Tuning a nanobody against PTS sugar transporter subunit IIA

The target is PTS sugar transporter subunit IIA from Gammaproteobacteria: MLNDWLNADHIQLCDQVTDWQEAVTLSAQPLLQRGVITADYLTAIFQQHQALGPYYVLAPGIAMPHARPEEGAKALGLSLLKINQGVHFQSEDNDPVFVVVMLSAPDSSSHIDMISQLACSAAGDFA

The starting nanobody, numbered sequentially rather than by an antibody scheme: EVQLVESGGGLVQAGGSLRLSCVASGIAVSTRPLAWYRQPPGNERDWVATIIRTRLFYADSVKGRFTVSRDNAKNTLYLQMNSLEPEDTATYYCWDPRGQIWGQGTLVTVSS

Structure prediction before any mutation:
């Protein structure tokens, strides 16, 4: 399932980023380029992080930013960003983050399914 | 308060060139992820380009023709548009994703 959603063109490597906002913005670029998400989707992620904290940092070293489908997800898609030096996402238990996986699903059932599969993979493969 | 002000739009013939400016205040262009979007008449806003630190990203439709740059001393982001086509006709906006701030836009009209 993850291989079905992730394209080699959606994988980025970098040594460092300034902050979590830069990391999220950078991870969004492949999805923006293909019309998978809108600018509003990125705005929604920032607003929810500011209001709720890093709700999408669910495993050590891994962030999985996402918003609700109606907030700007146009199609199903994933991107992966590897940050060699890591960056802090304000998570008490899971910082620093070295891998950012941005999620997009155009409906709620695909959204829940994608998050569940990534959470299972993160617990097994990235731990 | 973050403000973004676009300028440099106008009428240009197909095949021509135009340089758009986005003057920022309240943020430093040198350190902030910024993007260009455009809205063709009667259509939704389309992504054009993004600059993040030293990395540049372009929509396939403009790759090779448009170039993003910045002048840190003037706190300005630029969009150099070459080989313009009628399909490039749109209002062009700069956008600060972190601040969630759009500029007011500048109209570019490409005549055939």
């Amino acid at each position: 399932m993850l291989n079905d959603w992730l394209n080699a063109d959606h994988i980025q490597l970098c040594d460092q980023v300034t902050d979590w906002q830069e990391a999220v913005t950078l991870s969004a670029q492949p999805l923006l380029q293909r019309g998978v998400i809108t600018a509003d989707y990125l705005t929604a992620i920032f607003q929810q992080h500011q209001a709720l904290g890093p709700y999408y940092v669910l495993a050590p070293g891994i962030a999985m930013p996402h918003a609700r489908p109606e907030e700007g997800a146009k199609a199903l898609g994933l991107s992966l960003l590897k940050i060699n030096q890591g960056v802090h996402f304000q998570s008490e238990d899971n910082d620093p983050v070295f891998v950012v996986v941005m999620l997009s699903a155009p409906d709620s059932s695909s959204h829940i399914d994608m998050i569940s599969q990534l959470a299972c993979s993160a617990a097994g493969d990235f731990a | 308060e973050v403000q973004l002000v676009e300028s440099g739009g106008g009428l240009v013939q197909a095949g021509g060139s135009l340089r758009l400016s986005c003057v920022a205040s309240g943020i430093a262009v040198s350190t902030r992820p910024l993007a260009w979007y455009r809205q063709p008449p009667g259509n939704e806003r389309d992504w054009v380009a993004t600059i993040i630190r030293t990395r540049l990203f372009y929509a396939d439709s403009v790759k090779g023709r448009f170039t993003v740059s910045r002048d840190n001393a003037k706190n300005t982001l630029y969009l150099q548009m070459n080989s313009l086509e009628p399909e490039d006709t749109a209002t062009y906006y700069c956008w600060d994703p972190r601040g969630q701030i759009w500029g007011q836009g500048t109209l570019v009209t490409v005549s055939s």

Every structure and binding outcome described here is computed, not measured.

1. In the binder, P33 of CDR1 rests on target E22. In CDR2, I52 lies against target E22, T25, L26 and Q29, and Y58 makes a backbone hydrogen bond to target Q33. Does binding survive P33S/I52T/Y58F intact? Prediction: No, it weakens. No reliable complex emerges. Making two nonpolar contacts polar may loosen the hold on this target helix. The starting design remains the parent sequence, on which each mutant is built until one improves on it.

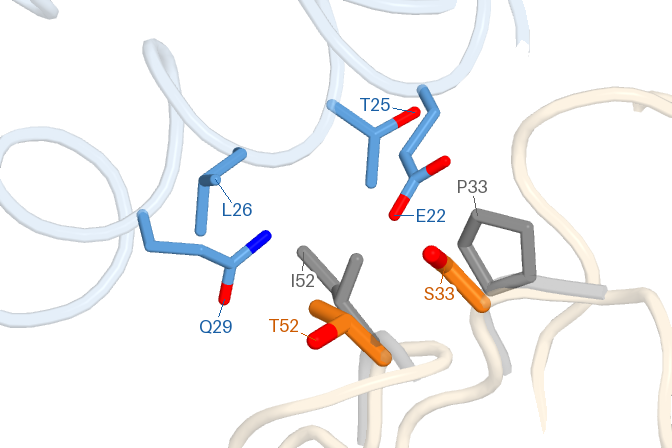
I52T and P33S beside target E22, T25, L26 and Q29, with old side chains gray, new ones orange and target residues blue. Dashes in these pictures mark polar contacts in a single prediction; only those that persist from model to model count as bonds in the text.

2. Is binding gained or reduced with I52V alone, which trims the side chain spanning that helix? Prediction: Neither; it is about the same, and the parent sequence stays. Valine keeps target E22 and L26 but gives up T25 and Q29, while binder R55 leaves target L26. A smaller hydrophobic group apparently suffices.

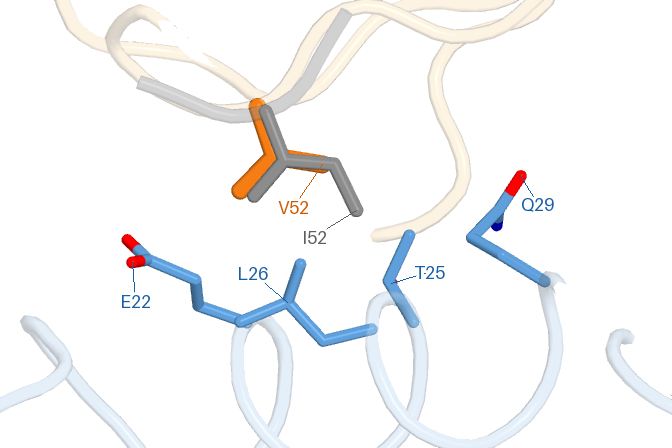
I52V with target E22, T25, L26 and Q29.

3. Binder R55, in CDR2 with I52 and Y58, hydrogen-bonds to target Q12 and leans on L26. Does I52Y/R55K/Y58I strengthen or weaken the complex? Prediction: Weakens it. The binder's placement becomes uncertain. Tyrosine may be too bulky for the space isoleucine fills, though the other changes could contribute.

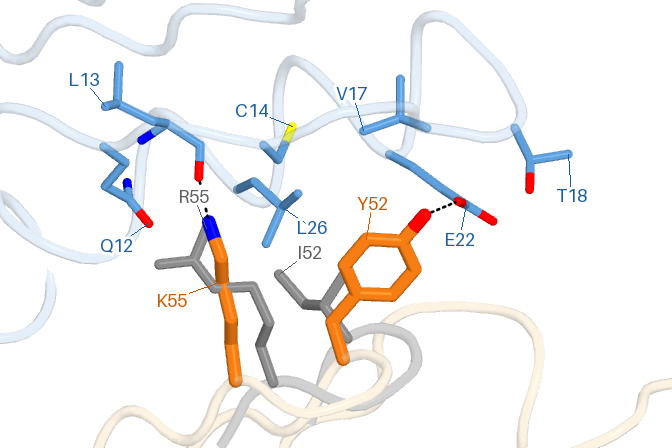
I52Y and R55K near target Q12, E22 and L26.

4. True or false: R55L, which removes the group bonding to target Q12, would favor binding. Prediction: True. Leucine only grazes target L26, and binder R53 stops packing against target E22. The Q12 bond seems dispensable, but these contacts do not explain the gain. This mutant becomes the parent sequence.

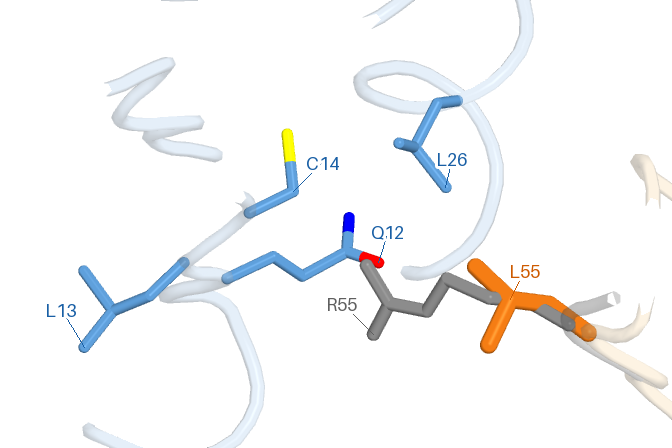
R55L with target Q12, L13, C14 and L26.

5. In CDR2, R53 forms a salt bridge with target E22, and F57 covers target L26 and Q29. In CDR3, P97 brushes target T25, L42 and F46. Is R53P/F57L/P97S a stronger or weaker binder than the parent sequence? Prediction: Much weaker. No convincing bound arrangement is found. Losing the charge, losing the ring or altering loop shape by moving a proline could each be responsible.

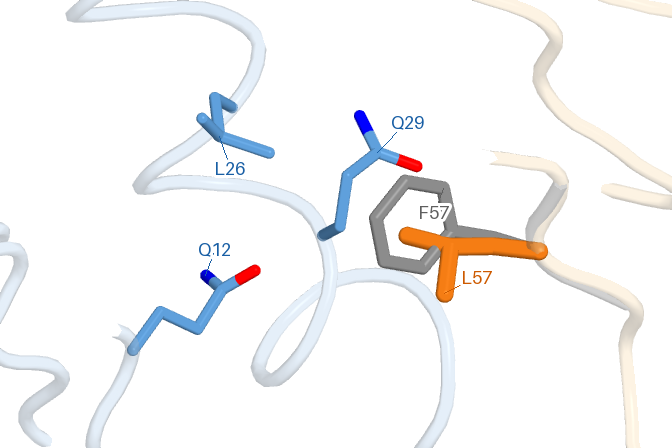
F57L, overlaid on the parent's pose, with target Q12, L26 and Q29.

6. Binder Q100 in CDR3 hydrogen-bonds to target Q47 and Q50. How would you characterise the impact of Q100N on the bound state? Prediction: It is stabilised. Asparagine instead bonds to and packs against target T43. Binder R53 regains its packing on target E22, while framework E44 loses a salt bridge to target K74. The shorter amide may fit this helix more closely, and it is carried forward.

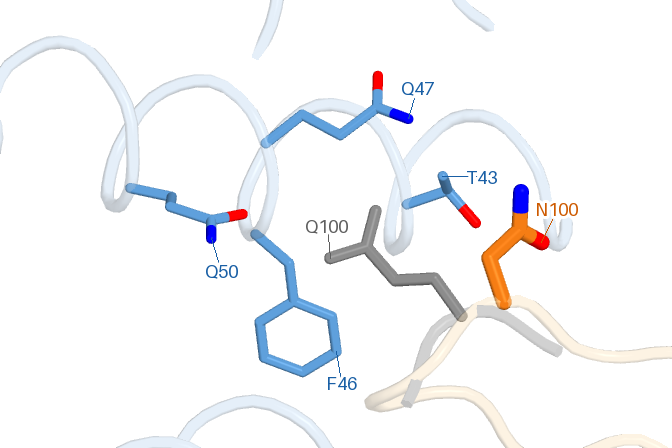
Q100N with target T43, F46, Q47 and Q50.

7. Binder L55 and F57 both contact target L26, and W95 in CDR3 sits on target A39 and L42. Does binding survive L55F/F57G/W95Y intact? Prediction: No, it weakens sharply. The complex cannot be modelled with confidence. Glycine probably leaves a gap over target L26 and Q29, although its effect is not isolated.

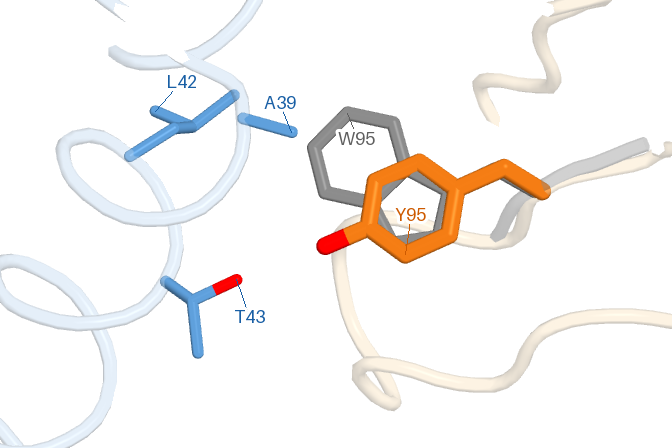
W95Y, overlaid on the parent's pose, with target A39, L42 and T43.

8. Binder Y58 now only skims target Q33, while W95 and N100 hold the target helix running through A39 and T43. Is binding gained or reduced with Y58S/W95G/N100Y? Prediction: Reduced. Serine still skims target Q33, glycine finds no steady partner, and tyrosine bonds to target Q50. Binder P33, I52 and R53 each lose some packing, and binder E44 nears the like-charged target D40. These costs seem to outweigh new contacts from binder W47 to target L32 and binder D60 to target Q33.

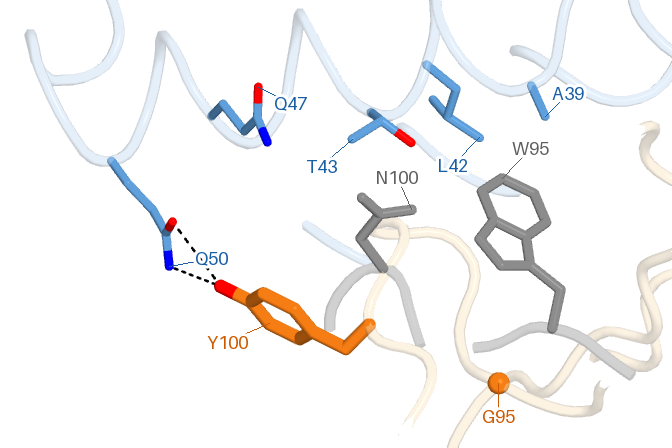
N100Y and W95G with target A39, L42, T43 and Q50.

9. Does F57I, replacing the ring over target L26 and Q29, strengthen or weaken the complex? Prediction: Weakens it greatly. The binder has no dependable placement. Since this is a lone change, hydrophobicity by itself appears insufficient here; a broad, flat face probably matters.

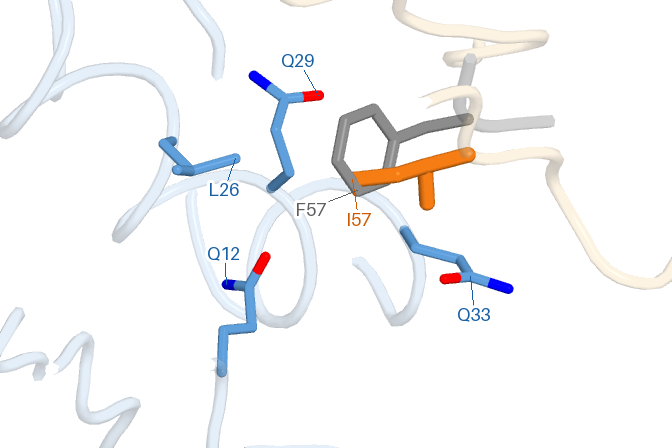
F57I with target Q12, L26, Q29 and Q33.

10. Binder R53 packs and pairs its charge with target E22, and bonds to the backbone of target Q16. True or false: R53S would favor binding. Prediction: False; it would disfavor binding. Serine makes only glancing contact with E22 and is probably too short to cover this patch.

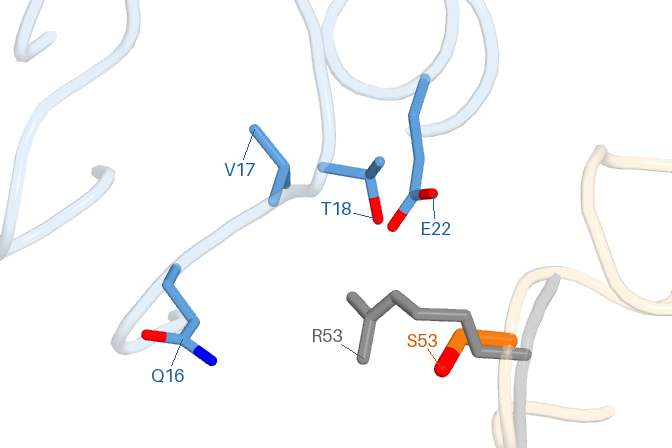
R53S with target Q16, V17, T18 and E22.

11. Binder L55 meets target L26, W95 meets target A39 and L42, and N100 bonds to target T43. Is L55I/W95F/N100Q a stronger or weaker binder than the parent sequence? Prediction: Far weaker. No trustworthy complex results. Each change looks conservative, but together they undo the helpful shortening at 100, shrink the ring at 95 and shift the branching at 55, and the costs may add up.

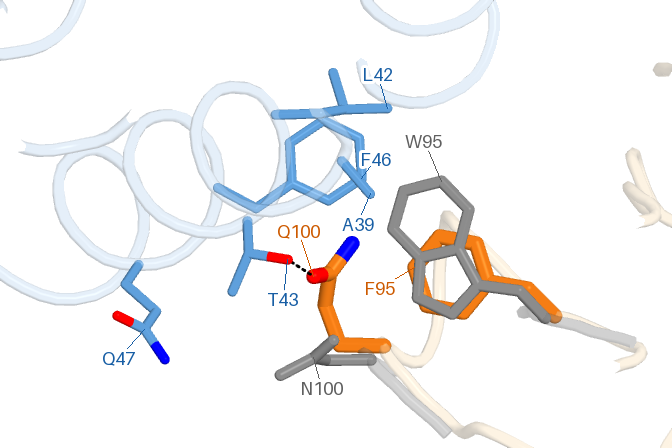
N100Q and W95F with target A39, L42, T43 and Q47.

12. Binder L55 touches target L26, and P97 just reaches target T25, L42 and F46. Its CDR3 neighbour R98 forms a salt bridge with target D19 and lies along Q21. What does L55R/P97M/R98H do to the bound state? Prediction: It stabilises it. The restored arginine keeps target L26, methionine settles on T25, and histidine contacts Q21 and F46 while hydrogen-bonding to T25. Binder R53 moves its hydrogen bond from target Q16 to T18, and binder W95 leaves target L42. Bridging both target helices may more than repay the lost salt bridge, though no single change can be credited. All three enter the parent sequence.

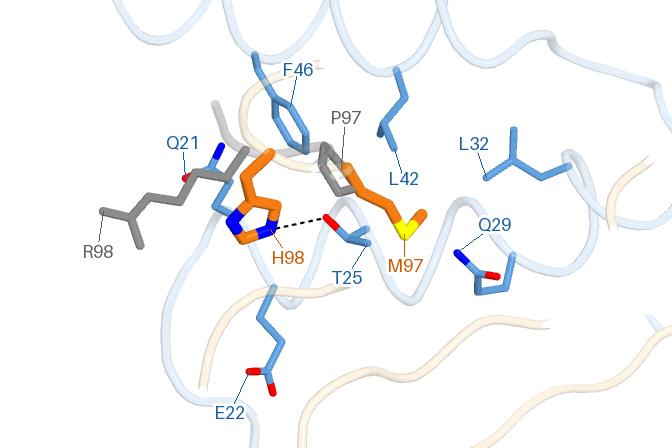
R98H and P97M with target Q21, T25, L42 and F46.

13. Binder P33 now rests on target T25, R53 engages target T18 and E22, and W95 covers target A39. Does binding survive P33A/R53F/W95Y intact? Prediction: No, it weakens severely. The binding geometry is left unresolved. All three CDRs are altered at once, so the cause cannot be assigned.

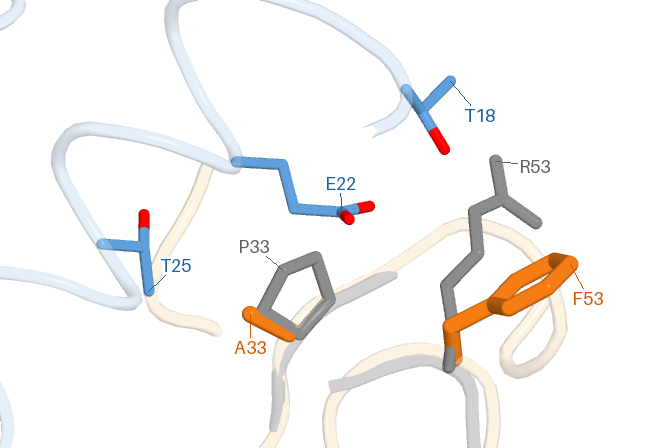
R53F and P33A, overlaid on the parent's pose, with target T18, E22 and T25.

14. Is binding gained or reduced with P33Q, which replaces the compact ring against target T25? Prediction: Greatly reduced. Glutamine touches both E22 and T25 of the target, but binder H98 loses its bond to T25 and its contact with F46. The longer side chain may unsettle CDR3's bridge between the helices.

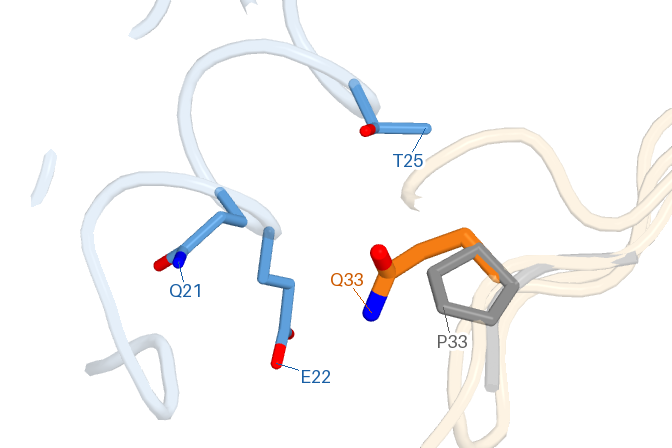
P33Q with target Q21, E22 and T25.

15. Binder M97 also leans on target T25. Does M97N strengthen or weaken the complex? Prediction: Weakens it. Asparagine lies against target L42 and F46 instead, and framework Y37 picks up target A39. A polar amide probably sheds water for little return among those hydrophobic neighbours.

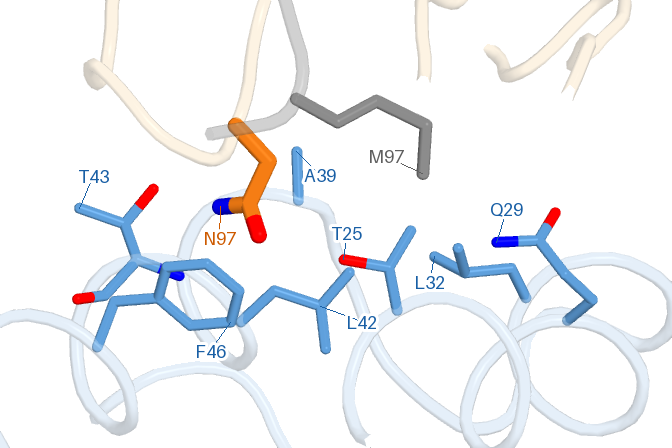
M97N with target T25, A39, L42 and F46.

16. True or false: R53K, altering the residue that bonds to target T18 and forms a salt bridge with E22, would favor binding. Prediction: False; binding would be essentially unaffected. Lysine scarcely reaches either partner, suggesting that a long, positive side chain can serve without a fixed salt bridge. The parent sequence keeps arginine.

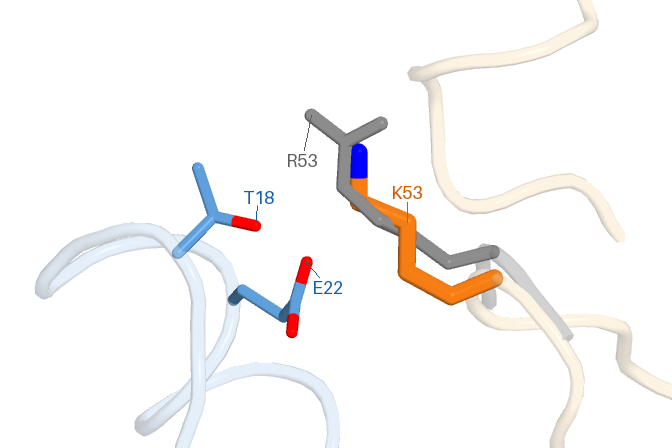
R53K with target T18 and E22.

17. Is P33L, with a larger hydrophobic residue replacing the proline on target T25, a stronger or weaker binder than the parent sequence? Prediction: Much weaker. No credible docking is obtained. With glutamine also costly, size or backbone shape seems a likelier problem than polarity in these surroundings.

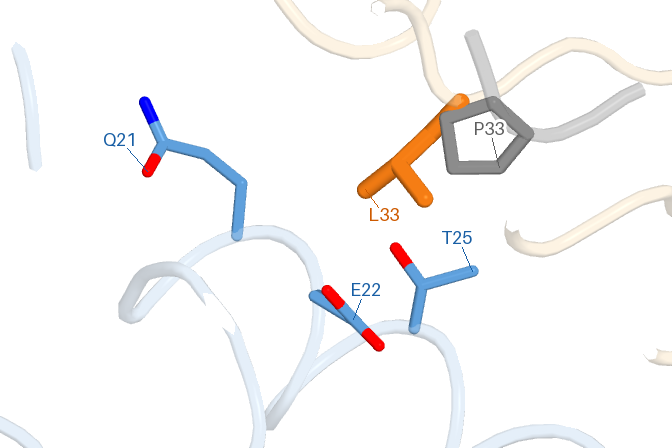
P33L with target Q21, E22 and T25.

18. Binder R53 engages target T18 and E22, F57 covers target L26 and Q29, and N100 bonds to target T43. How would you characterise the impact of R53W/F57W/N100T? Prediction: The bound state is about as stable as before. W53 hydrogen-bonds to E22, W57 keeps both contacts, and T100 packs against T43. Binder W95 and H98 gain packing as I52 loses some. Another aromatic seems acceptable at 57, at least in this company, but the parent sequence stands.

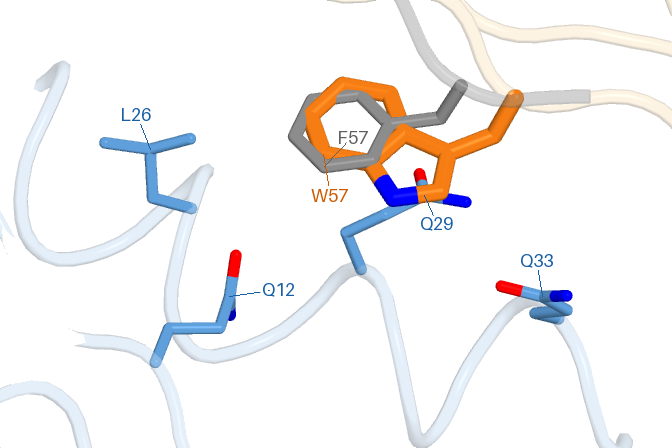
F57W with target Q12, L26, Q29 and Q33.

19. Binder P33 and M97 share target T25, while N100 holds target T43. Does binding survive P33I/M97G/N100T intact? Prediction: Yes, roughly intact, so the parent sequence stays. Isoleucine spreads over target Q21, E22 and T25, glycine grazes F46, and threonine contacts T43, F46 and Q47, bonding to the last. Framework Y37, E44 and W47 gain contacts, while binder I52, W95 and H98 lose some. Removing methionine may make room for a larger residue at 33, or the gains may simply offset the losses.

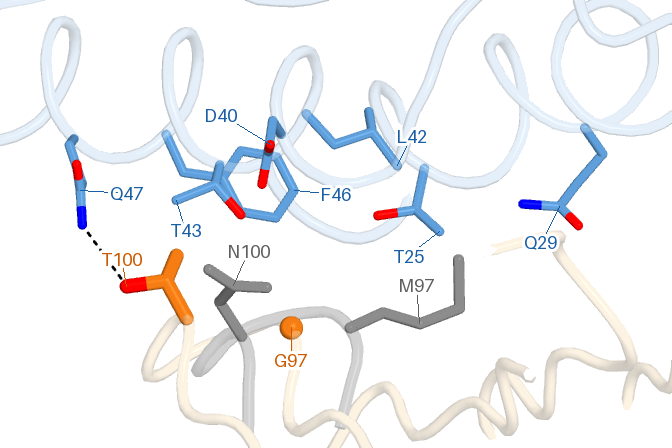
N100T and M97G with target T25, T43, F46 and Q47.

The best design is mutant 12, predicted to bind far better than the start. With position 55 back to arginine, its net changes are P97M/R98H/Q100N: EVQLVESGGGLVQAGGSLRLSCVASGIAVSTRPLAWYRQPPGNERDWVATIIRTRLFYADSVKGRFTVSRDNAKNTLYLQMNSLEPEDTATYYCWDMHGNIWGQGTLVTVSS

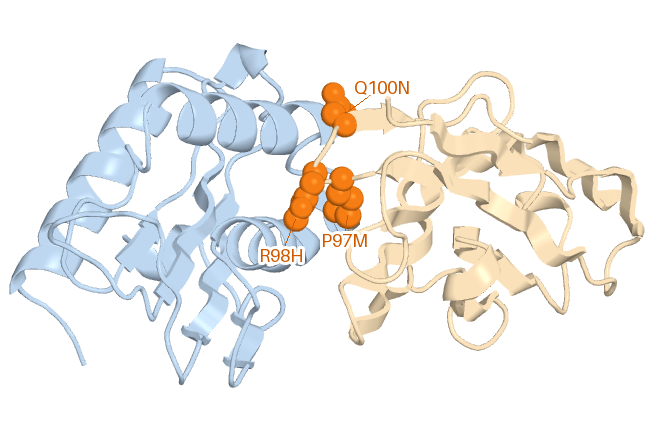
The whole final complex, with the target pale blue, the binder pale orange and side chains that differ from the start as orange spheres.

What does this target want? The predictions favor a binder that covers two helices. Along target E22 to Q29, they favor an aromatic at binder 57, a modest hydrophobic residue at 52 and a long side chain at 53, with binder T50 bonding to target Q29. Position 55 accepts leucine or arginine. In CDR3, they favor methionine at 97 together with histidine at 98, which links target Q21 and T25 to F46, and a short polar residue at 100 against target T43. Tryptophan at 95, over target A39, is worth keeping, although it is replaced only alongside other changes. The predictions argue against isoleucine at 57, serine at 53, asparagine at 97, and swapping the proline at 33 for glutamine or leucine on its own.